Replacements in a nanobody against UPF0102 protein BN533_00655

The target is UPF0102 protein BN533_00655 from Phascolarctobacterium.

Target sequence: MTEARQRLGKKGEDAACAYLERKGYVICRRNYRCRYGEIDIIAAKGGELSFVEVKTRRNLNFGLPRLAVTYAKQQKIRSAALFYLQQENRHQQMLSFDVIEILVEGNVARLHHLPHCF

Starting nanobody, numbered sequentially along the chain: QVQLVESGGGLVQPGGSLRLSCAASGRGFSKLDMNWVRQPPGKGLEWVSGITATRGRTVYADSVEGRFTIIRDNDKKMVYLQMTSLKTEDTAVYYCAKDPFFEGMLILAEGSEGQGTQVTVSS

Computed backbone of the complex, before any changes:
């Protein structure tokens, strides 16, 4: 994995957090990892807890955002989310599984937030 | 929180002038850095100009410096782009944006810009 790709991924996650905060979310956790999987961002707004997968790309090709998160990865994210809820002793939460896609071109990047994506 | 609507685009001849307007609604406009971006036909987005909230400092892309002027009016919740000496290369859809610069990159969230306003410079 090149240093440039790692930097792009980190810029994408930071930008996603900045976006969510501007939308009124509180960032609960970043880069949550457990034995069941990983979650890029866990954020809360209005009694809803959102588990967010961030995808950053340099080039926009036509495609559906939900095709970018495989069923296997979706299951790992759901399992990690359940473990997070138990560890934090949270129950009766409204949940959302989101994708944030960031498409970089030059010095501008477009951000697409897809709530309730899976 | 802040909604943006661009207007003022049109068809002009090279060398002409045009003033774009960006009307903001909602709270907090005066605390936001504001930007103009454009999308030329068949190309990606290109940052054009920005103006800071705190001291009204203006910044311009090299391609437009000296020809374009960004102006903000916090009382009216407006941002303007005064364009002069227009070139065919300035043909684009122009968007007003309130999103932050992050590590030298403008992050434009879907739905944070308006529908844009078309500027066509053609002889």

All structures and binding outcomes here are computational predictions, and none has been measured.

The first step makes the binder replacement M105F, which comes out behind in the prediction. The methionine lies against target V104, N107, V108 and A109, around a turn between strands, whereas the variant cannot be placed reliably. A rigid ring may fit here less easily than a flexible chain. The starting design remains the current lead.

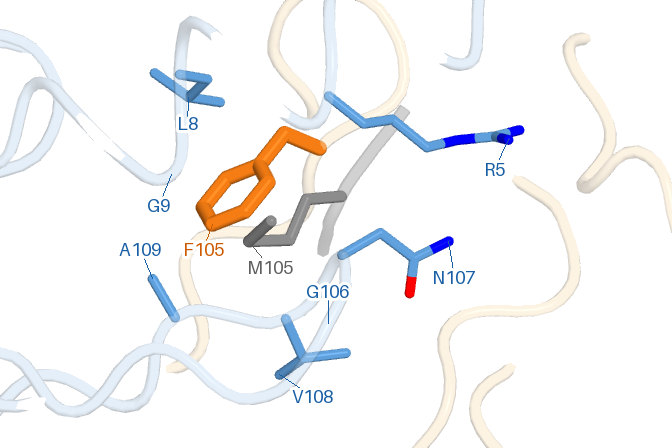
M105F near target N107, V108 and A109, with the old side chain gray, the new one orange and target residues blue. The close-ups each come from a single predicted structure, whose polar contacts are dashed; only those that persist from model to model count as bonds in the text.

Next come D99Q, G104H and M105T together, a predicted loss. Binder D99 only grazes target R22, and binder G104 only grazes target N107, while the methionine makes broader contact. Shortening it is a plausible cause, but the variant's position is uncertain and the replacements cannot be separated.

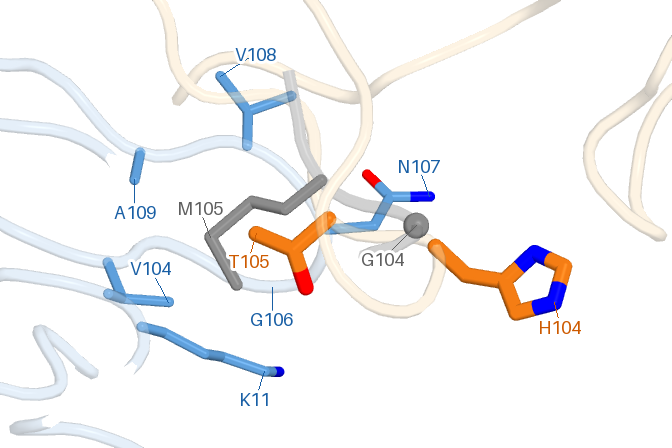
M105T and G104H beside target K11, V104 and N107.

With P100F, A109S and E110D, predicted affinity is higher. The proline touched only target R22, while phenylalanine spreads over A18, Y19 and R22 of the target helix, a surface suited to a nonpolar ring. Binder S109 keeps contact with target Y19 but loses target L111. Binder D110 retains the backbone hydrogen bond to target L111 and adds a hydrogen bond to target H112. Elsewhere, binder M105 reaches target K11 and binder L108 meets target V108, while binder I107 leaves target A15. No single replacement can take the credit, and all three enter the current lead.

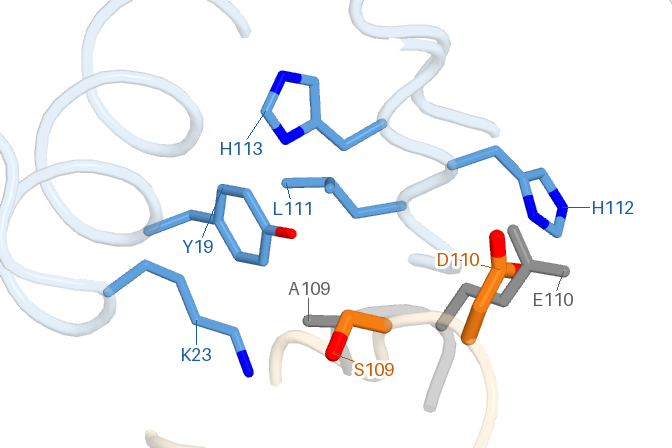
E110D and A109S with target Y19, K23, L111 and H112.

Combining F102Y, L106V and I107F gives a large predicted loss. In the current lead, binder F102 rests on target D14, A15 and A18, binder L106 pairs its backbone with target N107 and A109, and binder I107 touches target L111. The variant has no dependable arrangement on the target. Added polarity or altered shape may disturb these nonpolar side chains' fit.

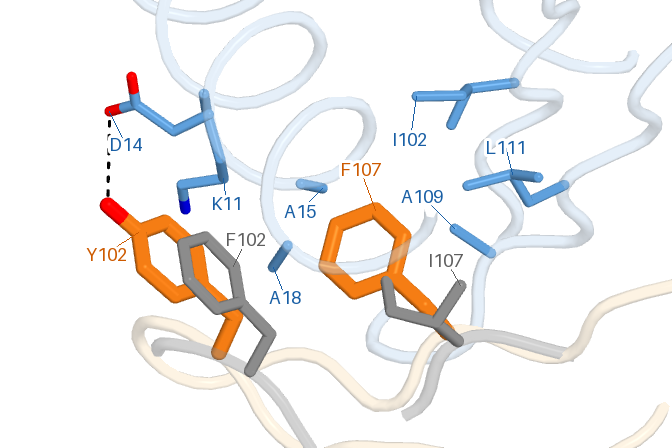
F102Y and I107F among target D14, A15, A18 and L111.

D99N with M105D falls far behind in the prediction. Binder D99 has only a marginal contact with target R22, but binder M105 nestles between target K11 and the turn. The new contacts are unresolved, though putting a short, charged aspartate there probably carries a cost in shedding water.

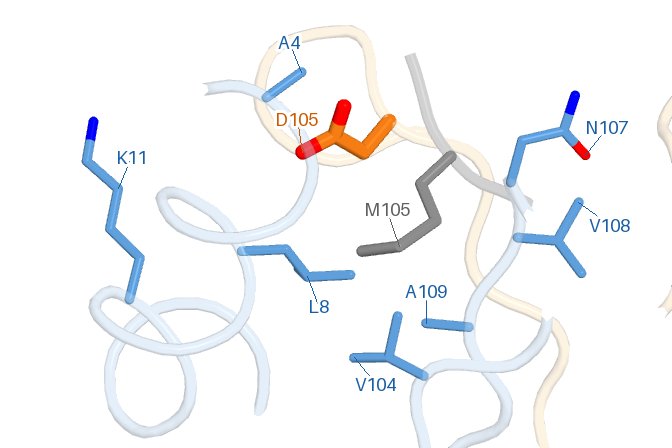
M105D near target K11, V104, N107 and A109.

L108R alone is expected to hurt greatly. The leucine leans on target V108 while its backbone hydrogen-bonds to target A109 and L111. Arginine yields no trustworthy model of the complex, perhaps because it removes nonpolar contact and brings positive charge near target R110.

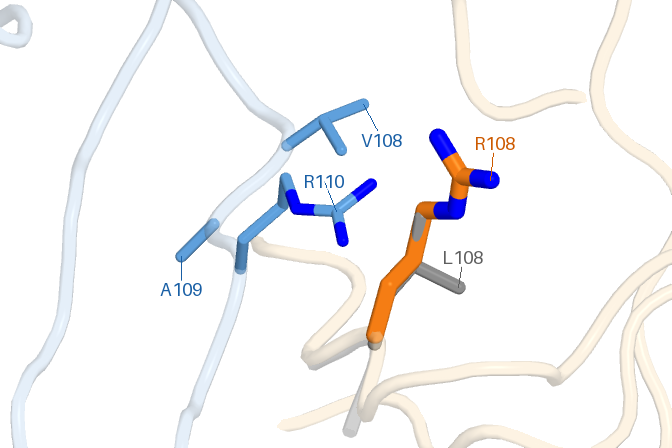
L108R opposite target V108, A109 and R110.

Pairing L106W with L108R brings a predicted gain. Both positions keep their backbone hydrogen bonds, and the tryptophan now covers target V108, although binder R108 sits near the like charge of target R110. Binder W47 gains contact with target N107, and binder S109 with target L111. Meanwhile, binder L45 leaves target V108, and binder M105 leaves target K11 and V104.

Only L106W distinguishes this variant from the previous one, so it accounts for the recovery, possibly by supplying the nonpolar contact that binder L108 provided. Whether the arginine contributes anything is unknown. Both replacements join the current lead.

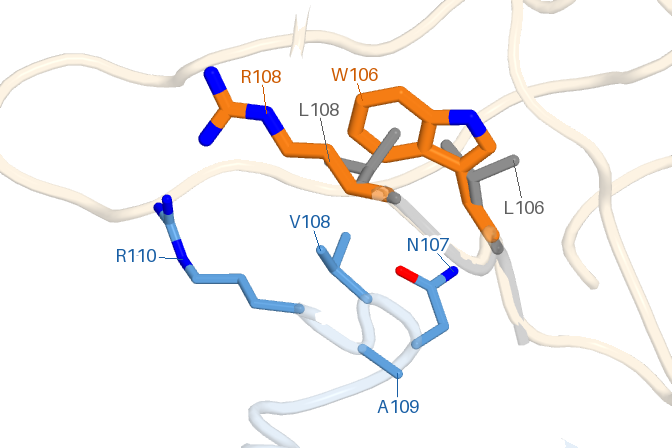
L106W and L108R alongside target N107, V108, A109 and R110.

After W106I, predicted affinity is much lower. The tryptophan lay over target V108 with its backbone bonded to target N107 and A109, and the isoleucine variant finds no convincing placement. This supports the inference that an aliphatic side chain here is insufficient while the binder carries R108.

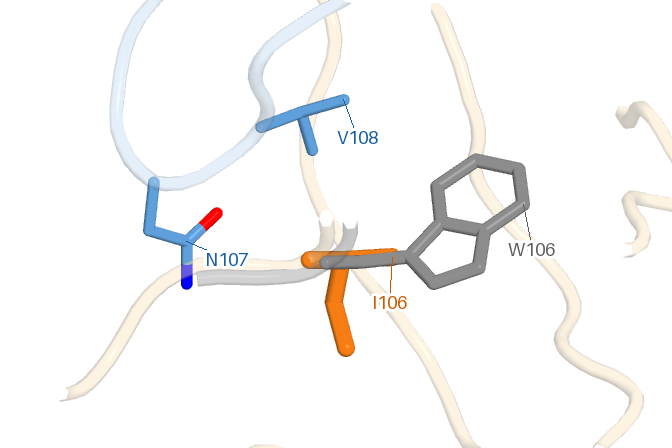
W106I next to target N107 and V108.

The next step, D33E with R108V, produces a large predicted loss. Binder D33 forms a salt bridge with target R22, and binder R108 pairs its backbone with the target strand. Valine removes a like charge near target R110, but any benefit is outweighed. The longer glutamate might misalign the salt bridge, though without a reliable structure either replacement could be responsible.

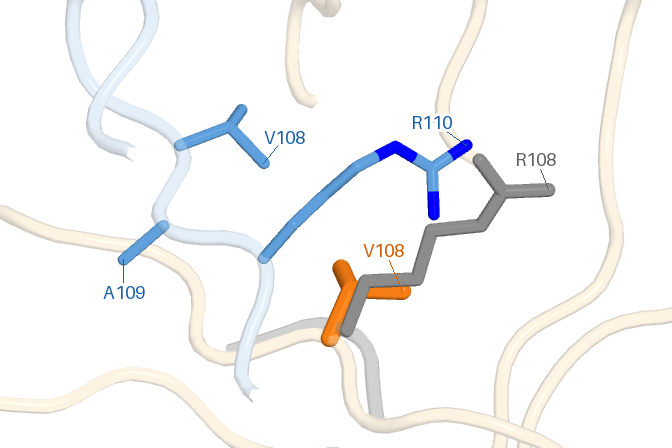
R108V facing target V108, A109 and R110.

F100K comes out far behind in the prediction. Where phenylalanine covered target A18, Y19 and R22, lysine touches only the alanine, and binder F102 loses its own contact with that residue. Some changes look favorable, including a salt bridge from binder D99 to target R22 and added packing by binder M105 and I107. They apparently cannot make up for the ring across the helix.

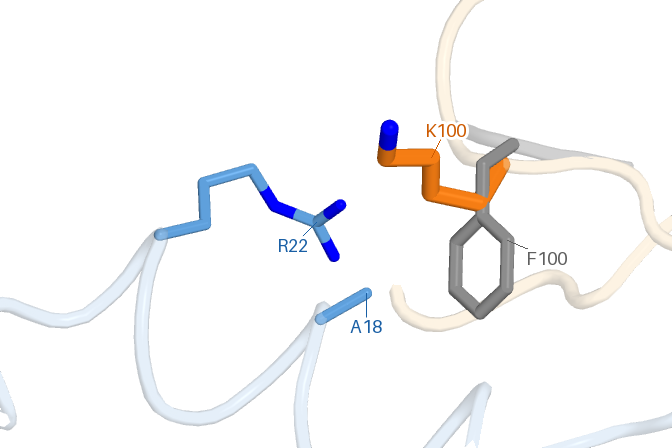
F100K with target A18 and R22, the old binder laid onto the new pose.

G111S is expected to help, and it is carried into the current lead. Neither glycine nor serine touches the target consistently, although binder M105 regains contact with target K11. Serine might restrain the binder's loop, but the contacts do not clearly explain the result.

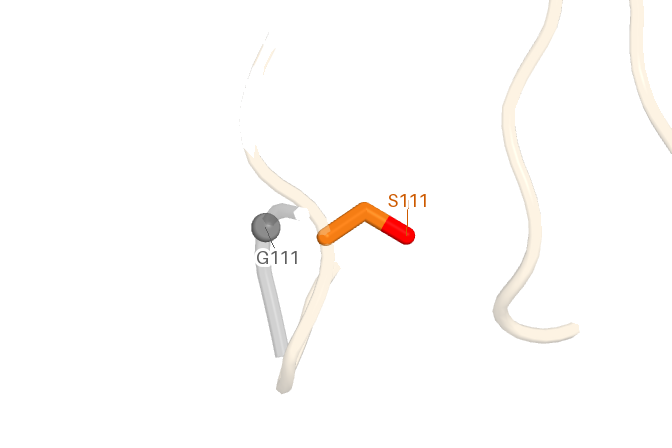
G111S, with no target residue close enough to be drawn.

Predicted affinity is lower with G104K and S109G. Lysine, like the glycine before it, merely brushes target N107. Binder S109 rested against target Y19 and L111, whereas glycine keeps only a faint touch on the leucine. Lost packing or a looser backbone may be the cause, even though binder M105 picks up target V108, but the lysine cannot be excluded.

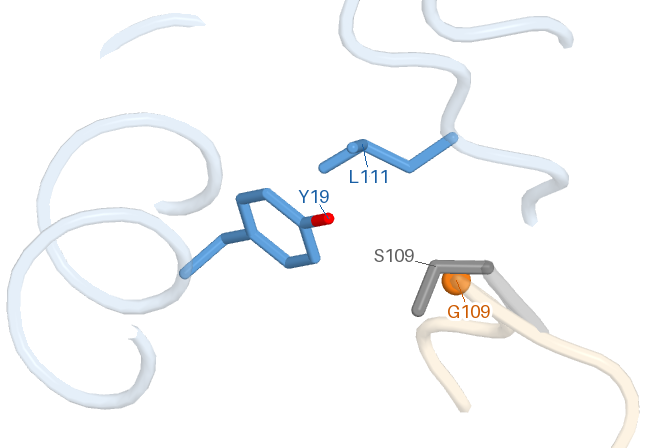
S109G beside target Y19 and L111.

F100W together with W106F is a large predicted loss. The new tryptophan still meets target A18, Y19 and R22, and the new phenylalanine keeps the backbone pairing and the contact with target V108. The contacts therefore leave the outcome unexplained, though ring size may matter at one or both positions.

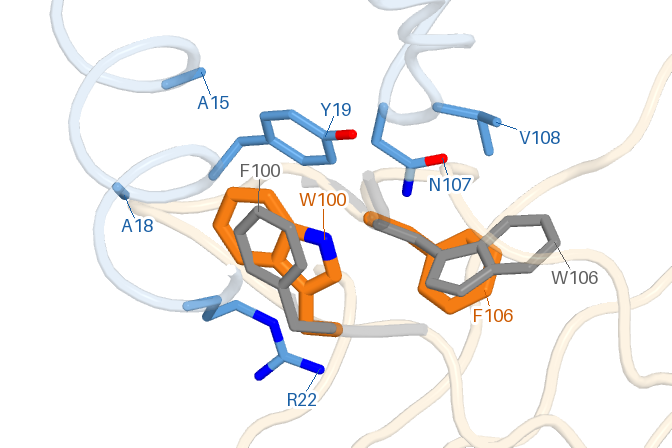
F100W and W106F with target A18, Y19, R22, N107 and V108.

M105F, now made in the current lead, leaves predicted affinity about unchanged. Methionine touches target K11, N107 and A109, while phenylalanine touches target V104 and N107, seemingly an even trade. The same replacement fell behind in the starting design, so its effect appears to depend on the surrounding sequence. Methionine stays.

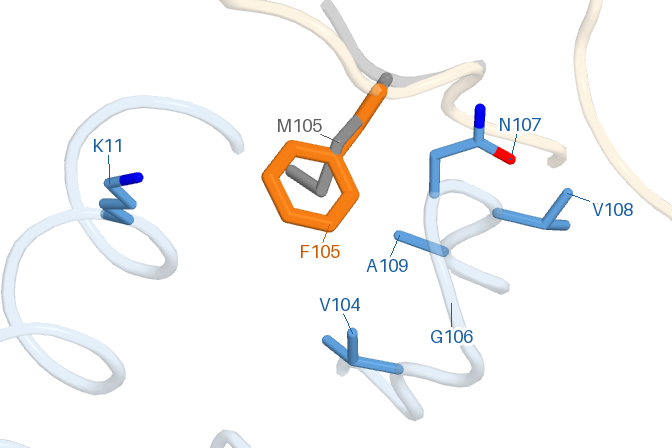
M105F among target K11, V104, N107 and A109.

D33K with G104I is expected to hurt badly. Lysine puts a positive charge where aspartate paired with target R22, and isoleucine adds bulk where glycine skimmed target N107. Repulsion and crowding are both plausible, but the complex is too uncertain to decide between them.

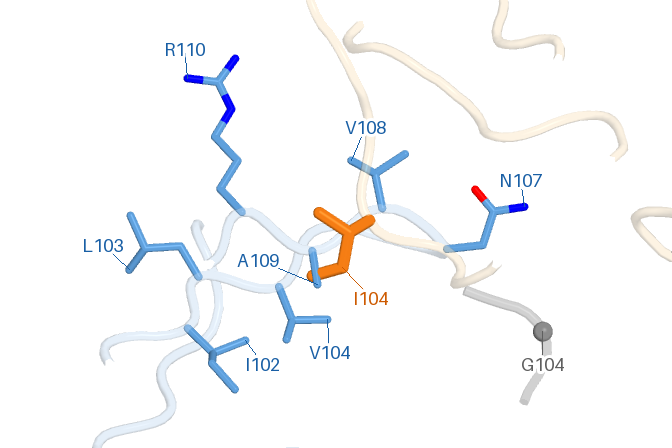
G104I near target V104, N107 and A109, the variant laid onto the earlier design's pose.

F102K and M105E put the design far behind in the prediction. Binder F102 lay on target D14, A15 and A18, and binder M105 on target K11, N107 and A109. No credible binding arrangement emerges, possibly because charged groups are poor substitutes for these nonpolar side chains.

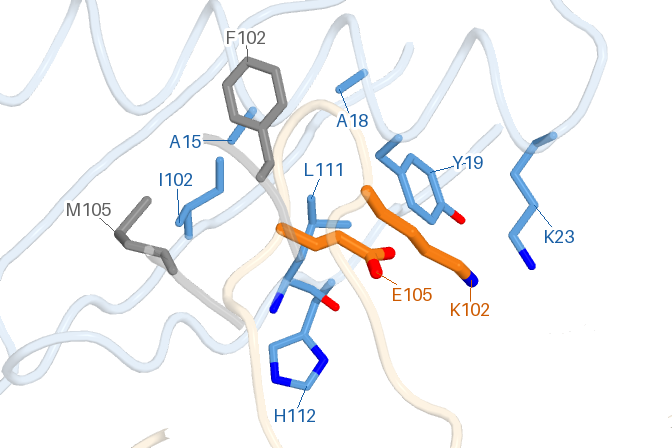
M105E and F102K with target A15, A18, Y19 and L111, the variant laid onto the earlier design's pose.

The best design carries P100F, L106W, L108R, A109S, E110D and G111S. It comes out far ahead of the start in the prediction, and its interface is modelled with moderate confidence.

Final sequence: QVQLVESGGGLVQPGGSLRLSCAASGRGFSKLDMNWVRQPPGKGLEWVSGITATRGRTVYADSVEGRFTIIRDNDKKMVYLQMTSLKTEDTAVYYCAKDFFFEGMWIRSDSSEGQGTQVTVSS

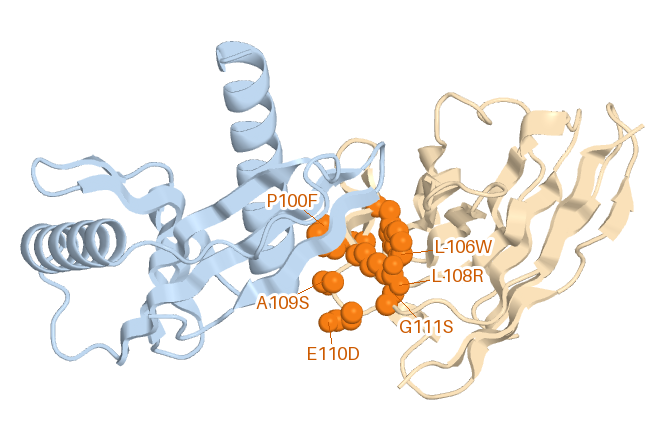
The whole final complex, with the target pale blue, the binder pale orange and side chains that differ from the start as orange spheres.

Against this target, the predictions favor a binder loop that pairs with a strand while covering the neighboring helix. Binder positions 106 and 108 supply backbone hydrogen bonds to target N107, A109 and L111. Tryptophan is preferred at 106, over target V108, and arginine at 108 is tolerated only alongside it among the variants tried. On the helix, the favored design has phenylalanines at binder 100 and 102, with binder D33 and D110 forming salt bridges to target R22 and K23, respectively. A nonpolar methionine or phenylalanine at binder 105 covers the turn, and binder I107 and S109 rest against target L111.

The predictions disfavor lysine at binder 100 and isoleucine at 106. With less certainty, since these replacements came in combinations, they also argue against charges at binder 102 and 105, changes to binder D33, bulk at 104 and glycine at 109.